# Reading mutations in a minibinder against nucleoside diphosphate kinase 1

The target is nucleoside diphosphate kinase 1 from Magnoliopsida.

Target sequence: MEQTFIMIKPDGVQRGLIGDIISRFEKKGFYLKGMKFMNVERSFAQQHYADLSDKPFFPGLVEYIISGPVVAMVWEGKDVVLTGRRIIGATRPWEAAPGTIRGDYAVEVGR

Starting minibinder: DEEERELILEVIALGVERIIAGRVRRARARVNPNTTVELERLDDDEDDEDRLDARLRIRRPDGVEEFRSPSIIIDRRR

This is the structural model for those sequences.
């Protein structure tokens, strides 16, 4: 059975979208196989990314991943990858259909 | 083991962001002394940060579990 990884980024968590996202996947008949609500600590992120510490994007990467809680999930089901992308909506907000997460909630460009 | 599964999910999340932010195709990280997570981006070199087609391998002493993890919810400006 196909599986996909879905991550709700800090702004999605802060907007209270966790339940809605879970509900949309369950309504399609998919099975939640794993989930973690996590607060990534600065020291953990800095250690994990230590080999990137000299890169110009390093401070932004660390600050983003620790900026708020994230939810990581694994979902299982037939065509869950393609269907999950459809549930999320098109990458570009202006192409995301109403009824998708992006079409319904992406008011700040991409958020 | 439930604690291991939670660590694996966290390491996957961090690896995804490394691939996206670092513009690299592979990420590898040790979860614990016995378990390593490997990600390999399979899609073309696109700037699409909301879509990632990747091969995911969970390497343990007794074998490798492999599956595809092509969807990531990433909000970015357009």

None of these binders has been made or tested; all structures and binding outcomes are predictions.

## Helix 1 and the strands

In round 1, relative to the starting design, L14Q with I74R makes the predicted interaction much weaker. Binder L14, in helix 1, nestles among target F44, H48, Y49 and I65, while I74, in strand 5, only grazes target K9. The mutant has no reliable pose. A polar glutamine plausibly suits that hydrophobic patch poorly, though either mutation could be responsible. The starting design remains the running best, since only improvements carry forward.

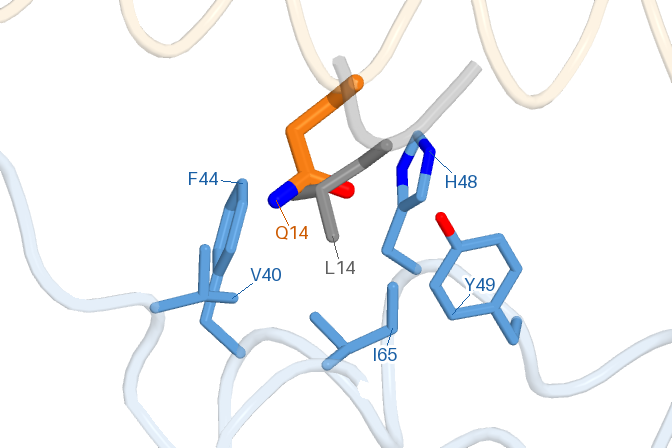
L14Q beside target F44, H48, Y49 and I65, with the old side chain gray, the new one orange and target residues blue. These views use one predicted model apiece and draw its polar contacts as dashes; the discussion ignores those that don't recur across predictions.

With A29R in round 2, the binder is expected to bind about as tightly. The strand 1 alanine hardly reaches target H48, whereas arginine lies against it, hydrogen-bonds to its backbone and forms a salt bridge with target D51. The cost of ordering and desolvating arginine may cancel these gains.

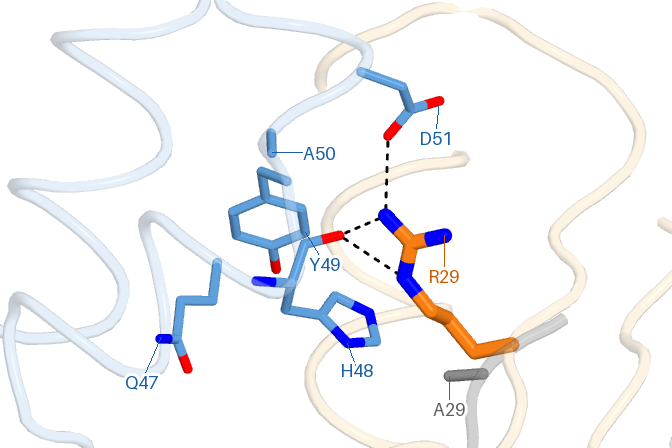
A29R beside target H48 and D51.

Here is the call for L14V in round 3: predicted binding is down. Valine is hydrophobic but shorter than leucine and less comfortable in a helix, so it may fill the patch around target F44 and Y49 less well. Its own contacts are too uncertain to check this.

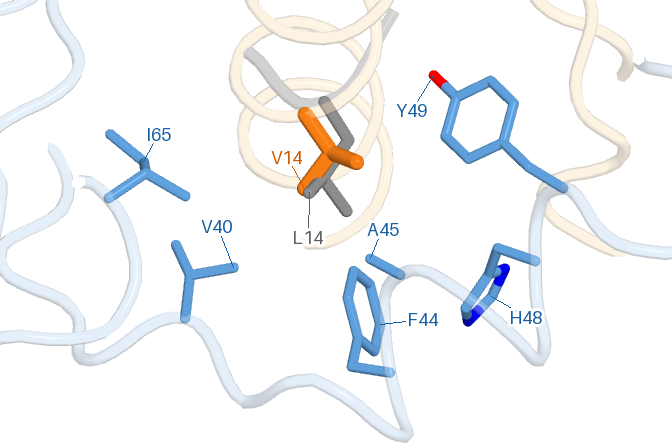
L14V near target F44, H48, Y49 and I65.

Round 4, L14V with A21E, is likely a large setback. Besides shortening the leucine, it places a charge where helix 1 rests on target L61. No dependable pose emerges, but the steeper fall than with L14V alone suggests that glutamate is unwelcome there.

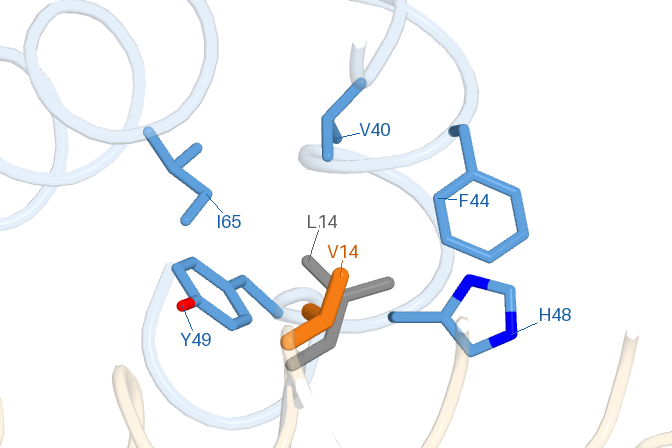
L14V with target V40, F44, H48, Y49 and I65.

Per the model, L14I with R78E in round 5 probably impairs recognition of the target. Binder R78, at the chain's end, has no lasting contact to lose, so suspicion falls on position 14. Isoleucine branches nearer the backbone than leucine and may fit differently, though the mutant cannot be placed reliably.

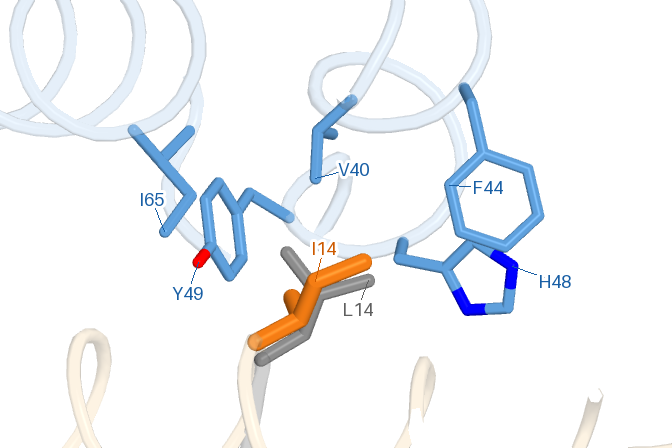
L14I near target F44, H48, Y49 and I65.

Relative to the running best, E17K with R68M in round 6 makes the predicted interaction much weaker. Binder E17, in helix 1, touches target M7 and Y64 and forms a salt bridge with K9, while binder R68, in strand 4, merely brushes target Q3 and T4. The new pose is uncertain, but repulsion between lysines is a reasonable suspect.

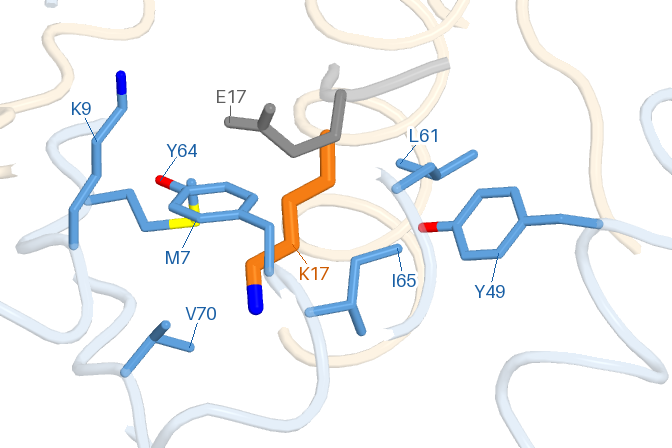
E17K near target M7, K9 and Y64.

With A21Y in round 7, the binder is expected to hold on about as well. Tyrosine keeps alanine's contact with target L61 and also reaches F57 and Y64. There is evidently room for a ring, but the contacts do not explain why it earns nothing.

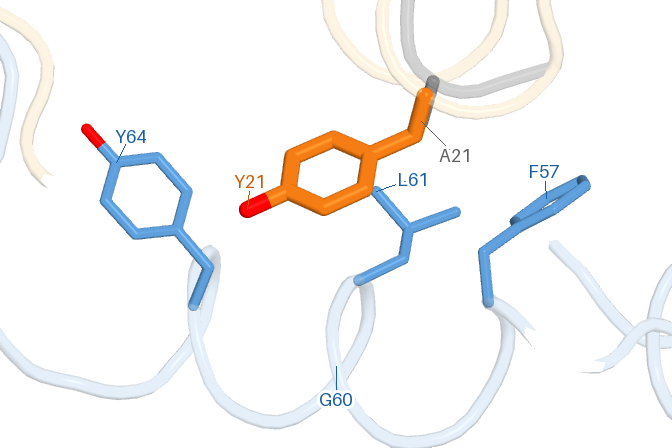
A21Y beside target F57, L61 and Y64.

## The loops, strand 3 and helix 1

The call for D50E with S69I in round 8 is that predicted binding is flat. Binder loop position 50 trades its salt bridge with target R102 for a backbone hydrogen bond. Loop position 69 loses a hydrogen bond to the backbone of target F5 and only skims T4, while binder F67 gains contact with target Q3. These changes may offset one another.

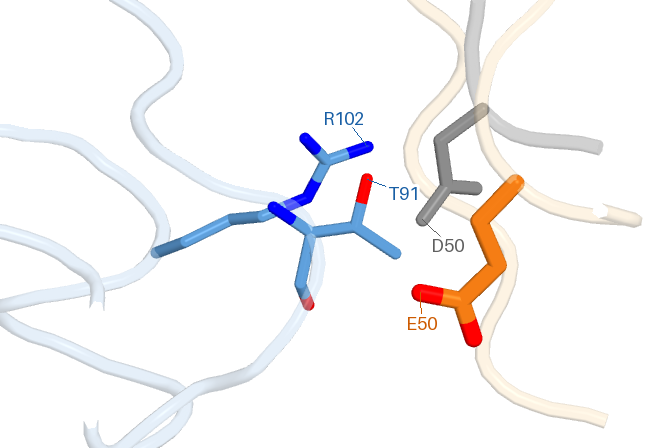
D50E beside target T91 and R102.

Round 9, R51D with D75R, is likely an improvement. Binder R51, in strand 3, holds a positive charge close to target R85, and aspartate replaces that repulsion with a salt bridge. Binder loop position 75 moves from target G110 to the acidic D11. Better charge matching is a plausible cause, though neither mutation is tested alone. Both enter the running best.

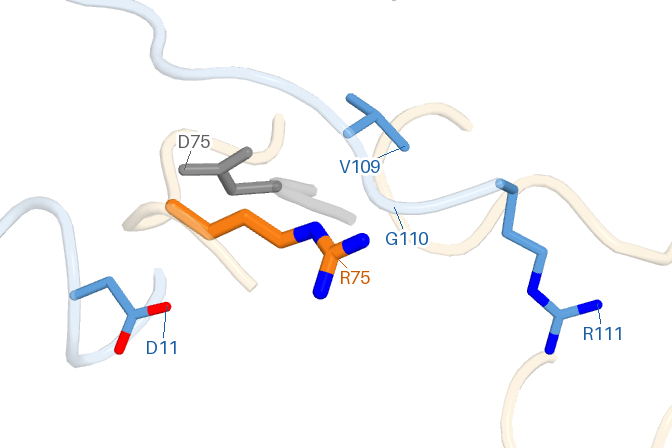
D75R near target D11 and G110.

Per the model, L14V with E17A in round 10 probably impairs recognition severely. The pair trims the hydrophobic side chain facing target F44 and removes the charge that pairs with target K9. No trustworthy pose results, but the outcome fits the idea that both helix positions matter.

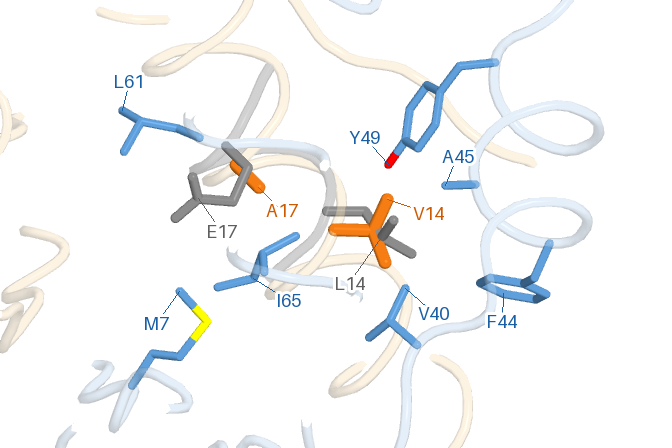
L14V and E17A near target M7, F44, Y49 and I65.

Relative to the running best, L14W with S69I in round 11 weakens the predicted interaction. Tryptophan keeps leucine's packing partners and adds target V40, while position 69 stays at the fringe. However, binder L9 loses target K36, A13 loses target M7, and R18 loses its hydrogen bond to target H48. The bulky ring may be nudging the helix aside.

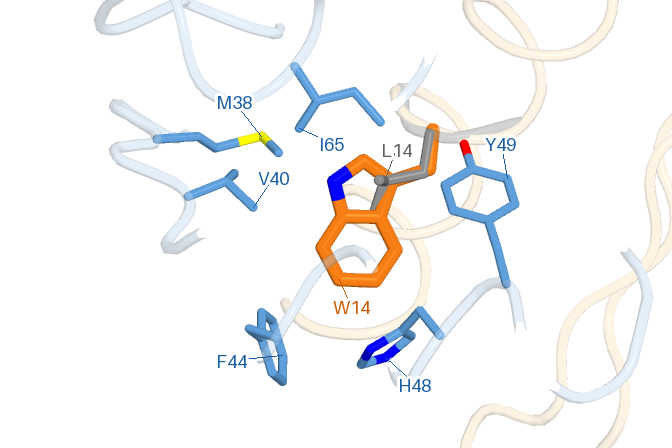
L14W among target V40, F44, H48, Y49 and I65.

With S69L and R76L in round 12, the binder is expected to bind much more tightly. Where serine made only glancing contact, L69 lies against target Q3, T4 and F5. In the binder's tail, L76 keeps the backbone hydrogen bond to target D11, adds one to V107, and settles among D11, G12, R15, L17, Y105 and A106. Both leucines appear to bury surface that their polar predecessors left open. The credit cannot be divided, and both carry forward.

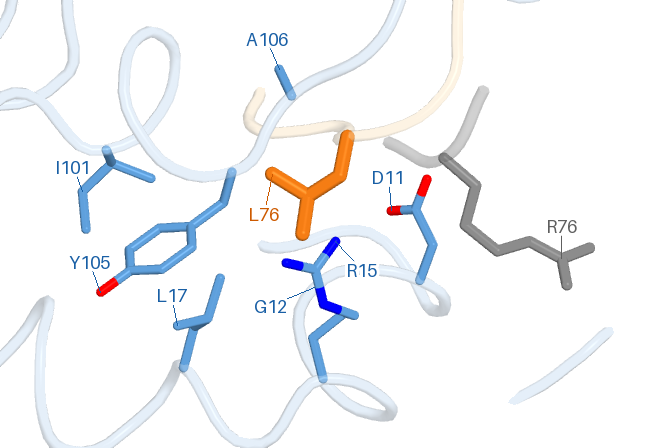
R76L among target D11, G12, R15, L17, Y105 and A106.

## Along the target's strands

Here is the call for F67H with I74M in round 13: predicted binding is down. Binder I74 now pairs its backbone with target M7 and K9 and tucks its side chain among I6, I8, I21 and I88. Methionine keeps the pairing but exchanges target I6 for I101, and its flexibility may suit a strand less well. Binder position 67, in strand 4, also loses a faint contact with target Q3.

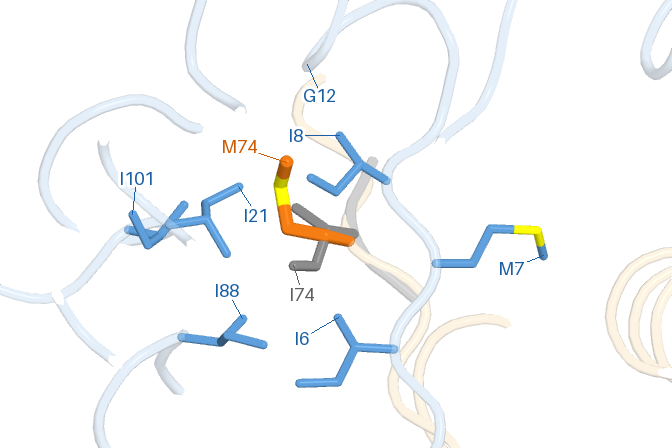
I74M among target I6, I8, I21, I88 and I101.

Round 14, L9P with A21I, is likely a major setback. Binder L9 lies across target F5, G34, M35, K36 and A72, and binder A21 meets target L61. After mutation the pose shifts and neither position keeps a stable contact. Proline lacks the backbone hydrogen that a helix needs and may distort helix 1, although A21I could contribute.

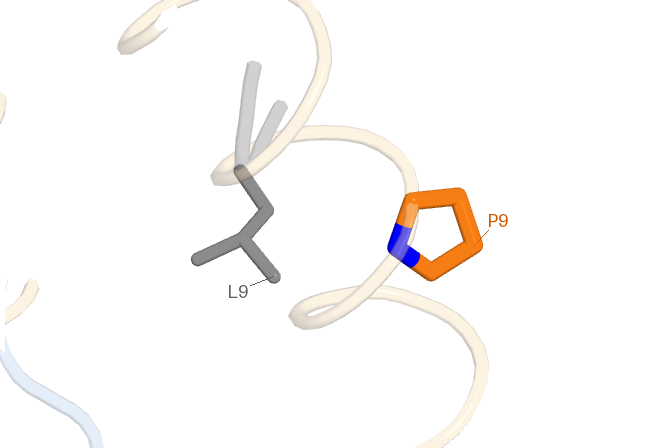
L9P, with the old binder laid onto the new pose and no target residue close enough to draw.

Per the model, S71V in round 15 probably enhances recognition of the target. Both residues touch target F5 from strand 5, but valine is more hydrophobic and favors a strand conformation, which may outweigh the lost backbone hydrogen bond to target R85. Elsewhere, binder L14 gains target M38 and I74 gains target I101, while binder D51 stops packing against R85. S71V joins the running best.

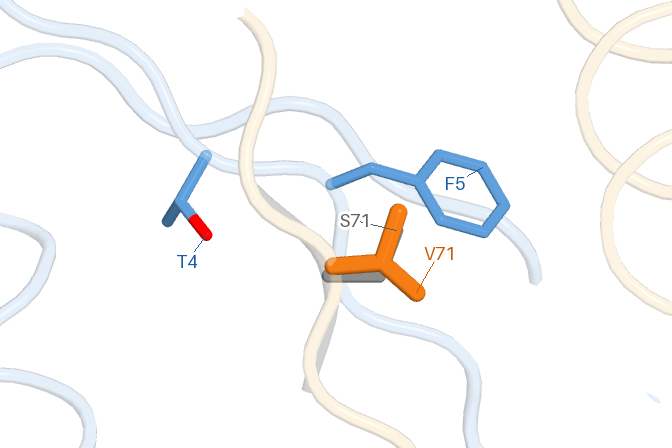
S71V beside target T4 and F5.

Relative to the running best, E10Q in round 16 makes the predicted interaction neither stronger nor weaker. Either side chain rests on target K36 and M38 from helix 1. The starting design's salt bridge from E10 to K36 is already absent, which may explain why the charge is dispensable.

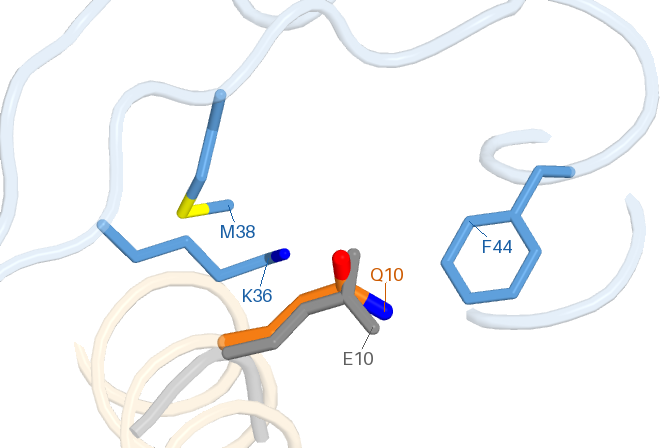
E10Q beside target K36 and M38.

With I12F and P70Y in round 17, the binder is expected to bind far less tightly. Helix position 12 still touches target F5, and loop position 70 keeps its backbone bonds to target T4 and F5 and its contact with V81, adding R85. Yet binder L14, V16 and L69 lose target M38, F5 and T4, respectively, even as the tail gains contacts. Crowding or the loss of proline's rigidity may matter, but the contacts do not explain so large a drop.

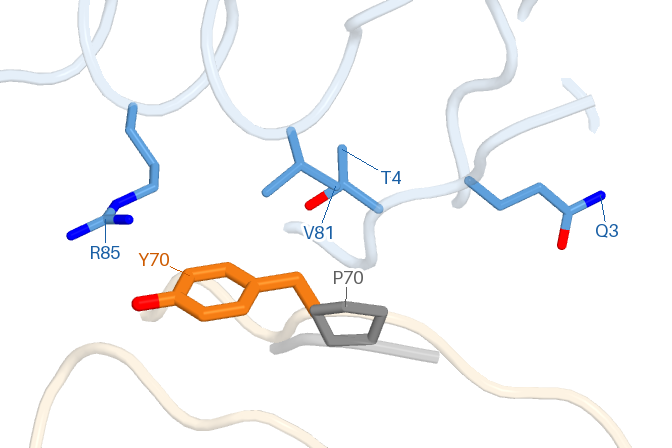
P70Y near target T4, V81 and R85.

## What this target wants

The best design carries R51D, S69L, S71V, D75R and R76L, and is predicted to bind far better than the start.

Final sequence: DEEERELILEVIALGVERIIAGRVRRARARVNPNTTVELERLDDDEDDEDDLDARLRIRRPDGVEEFRLPVIIIRLRR

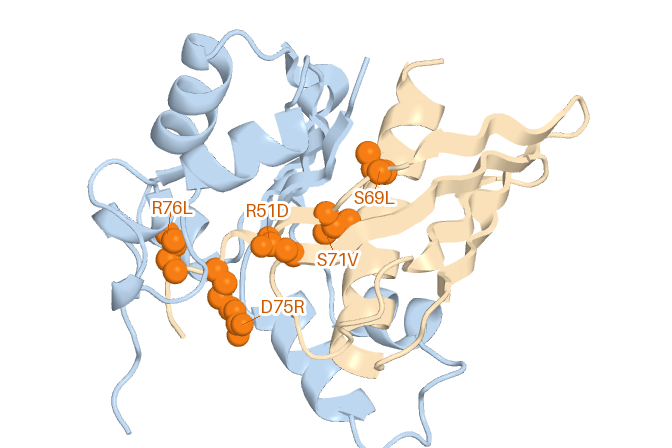
The final complex, with the target pale blue, the binder pale orange and side chains that differ from the start as orange spheres.

The predictions favor a binder that combines a packed helix with a strand paired along target F5 to K9. On the helix, they favor L9 against the target's strands, leucine at 14 against target F44, H48 and Y49, and an acidic residue at 17 facing target K9. Position 10 tolerates glutamine and position 21 tyrosine, without gain.

Around the strand, they favor hydrophobic side chains: leucine at 69 and valine at 71 beside target F5, I74 among the target's isoleucines, and leucine at 76 near target Y105 and A106. Aspartate at 51 and arginine at 75 are favored as a pair.

The predictions argue against replacing L14 with the polar, smaller, differently branched or bulkier residues tried. On the less direct evidence of paired mutations, they also discourage removing the acid at 17, putting proline in helix 1, and placing aromatic rings at both 12 and 70.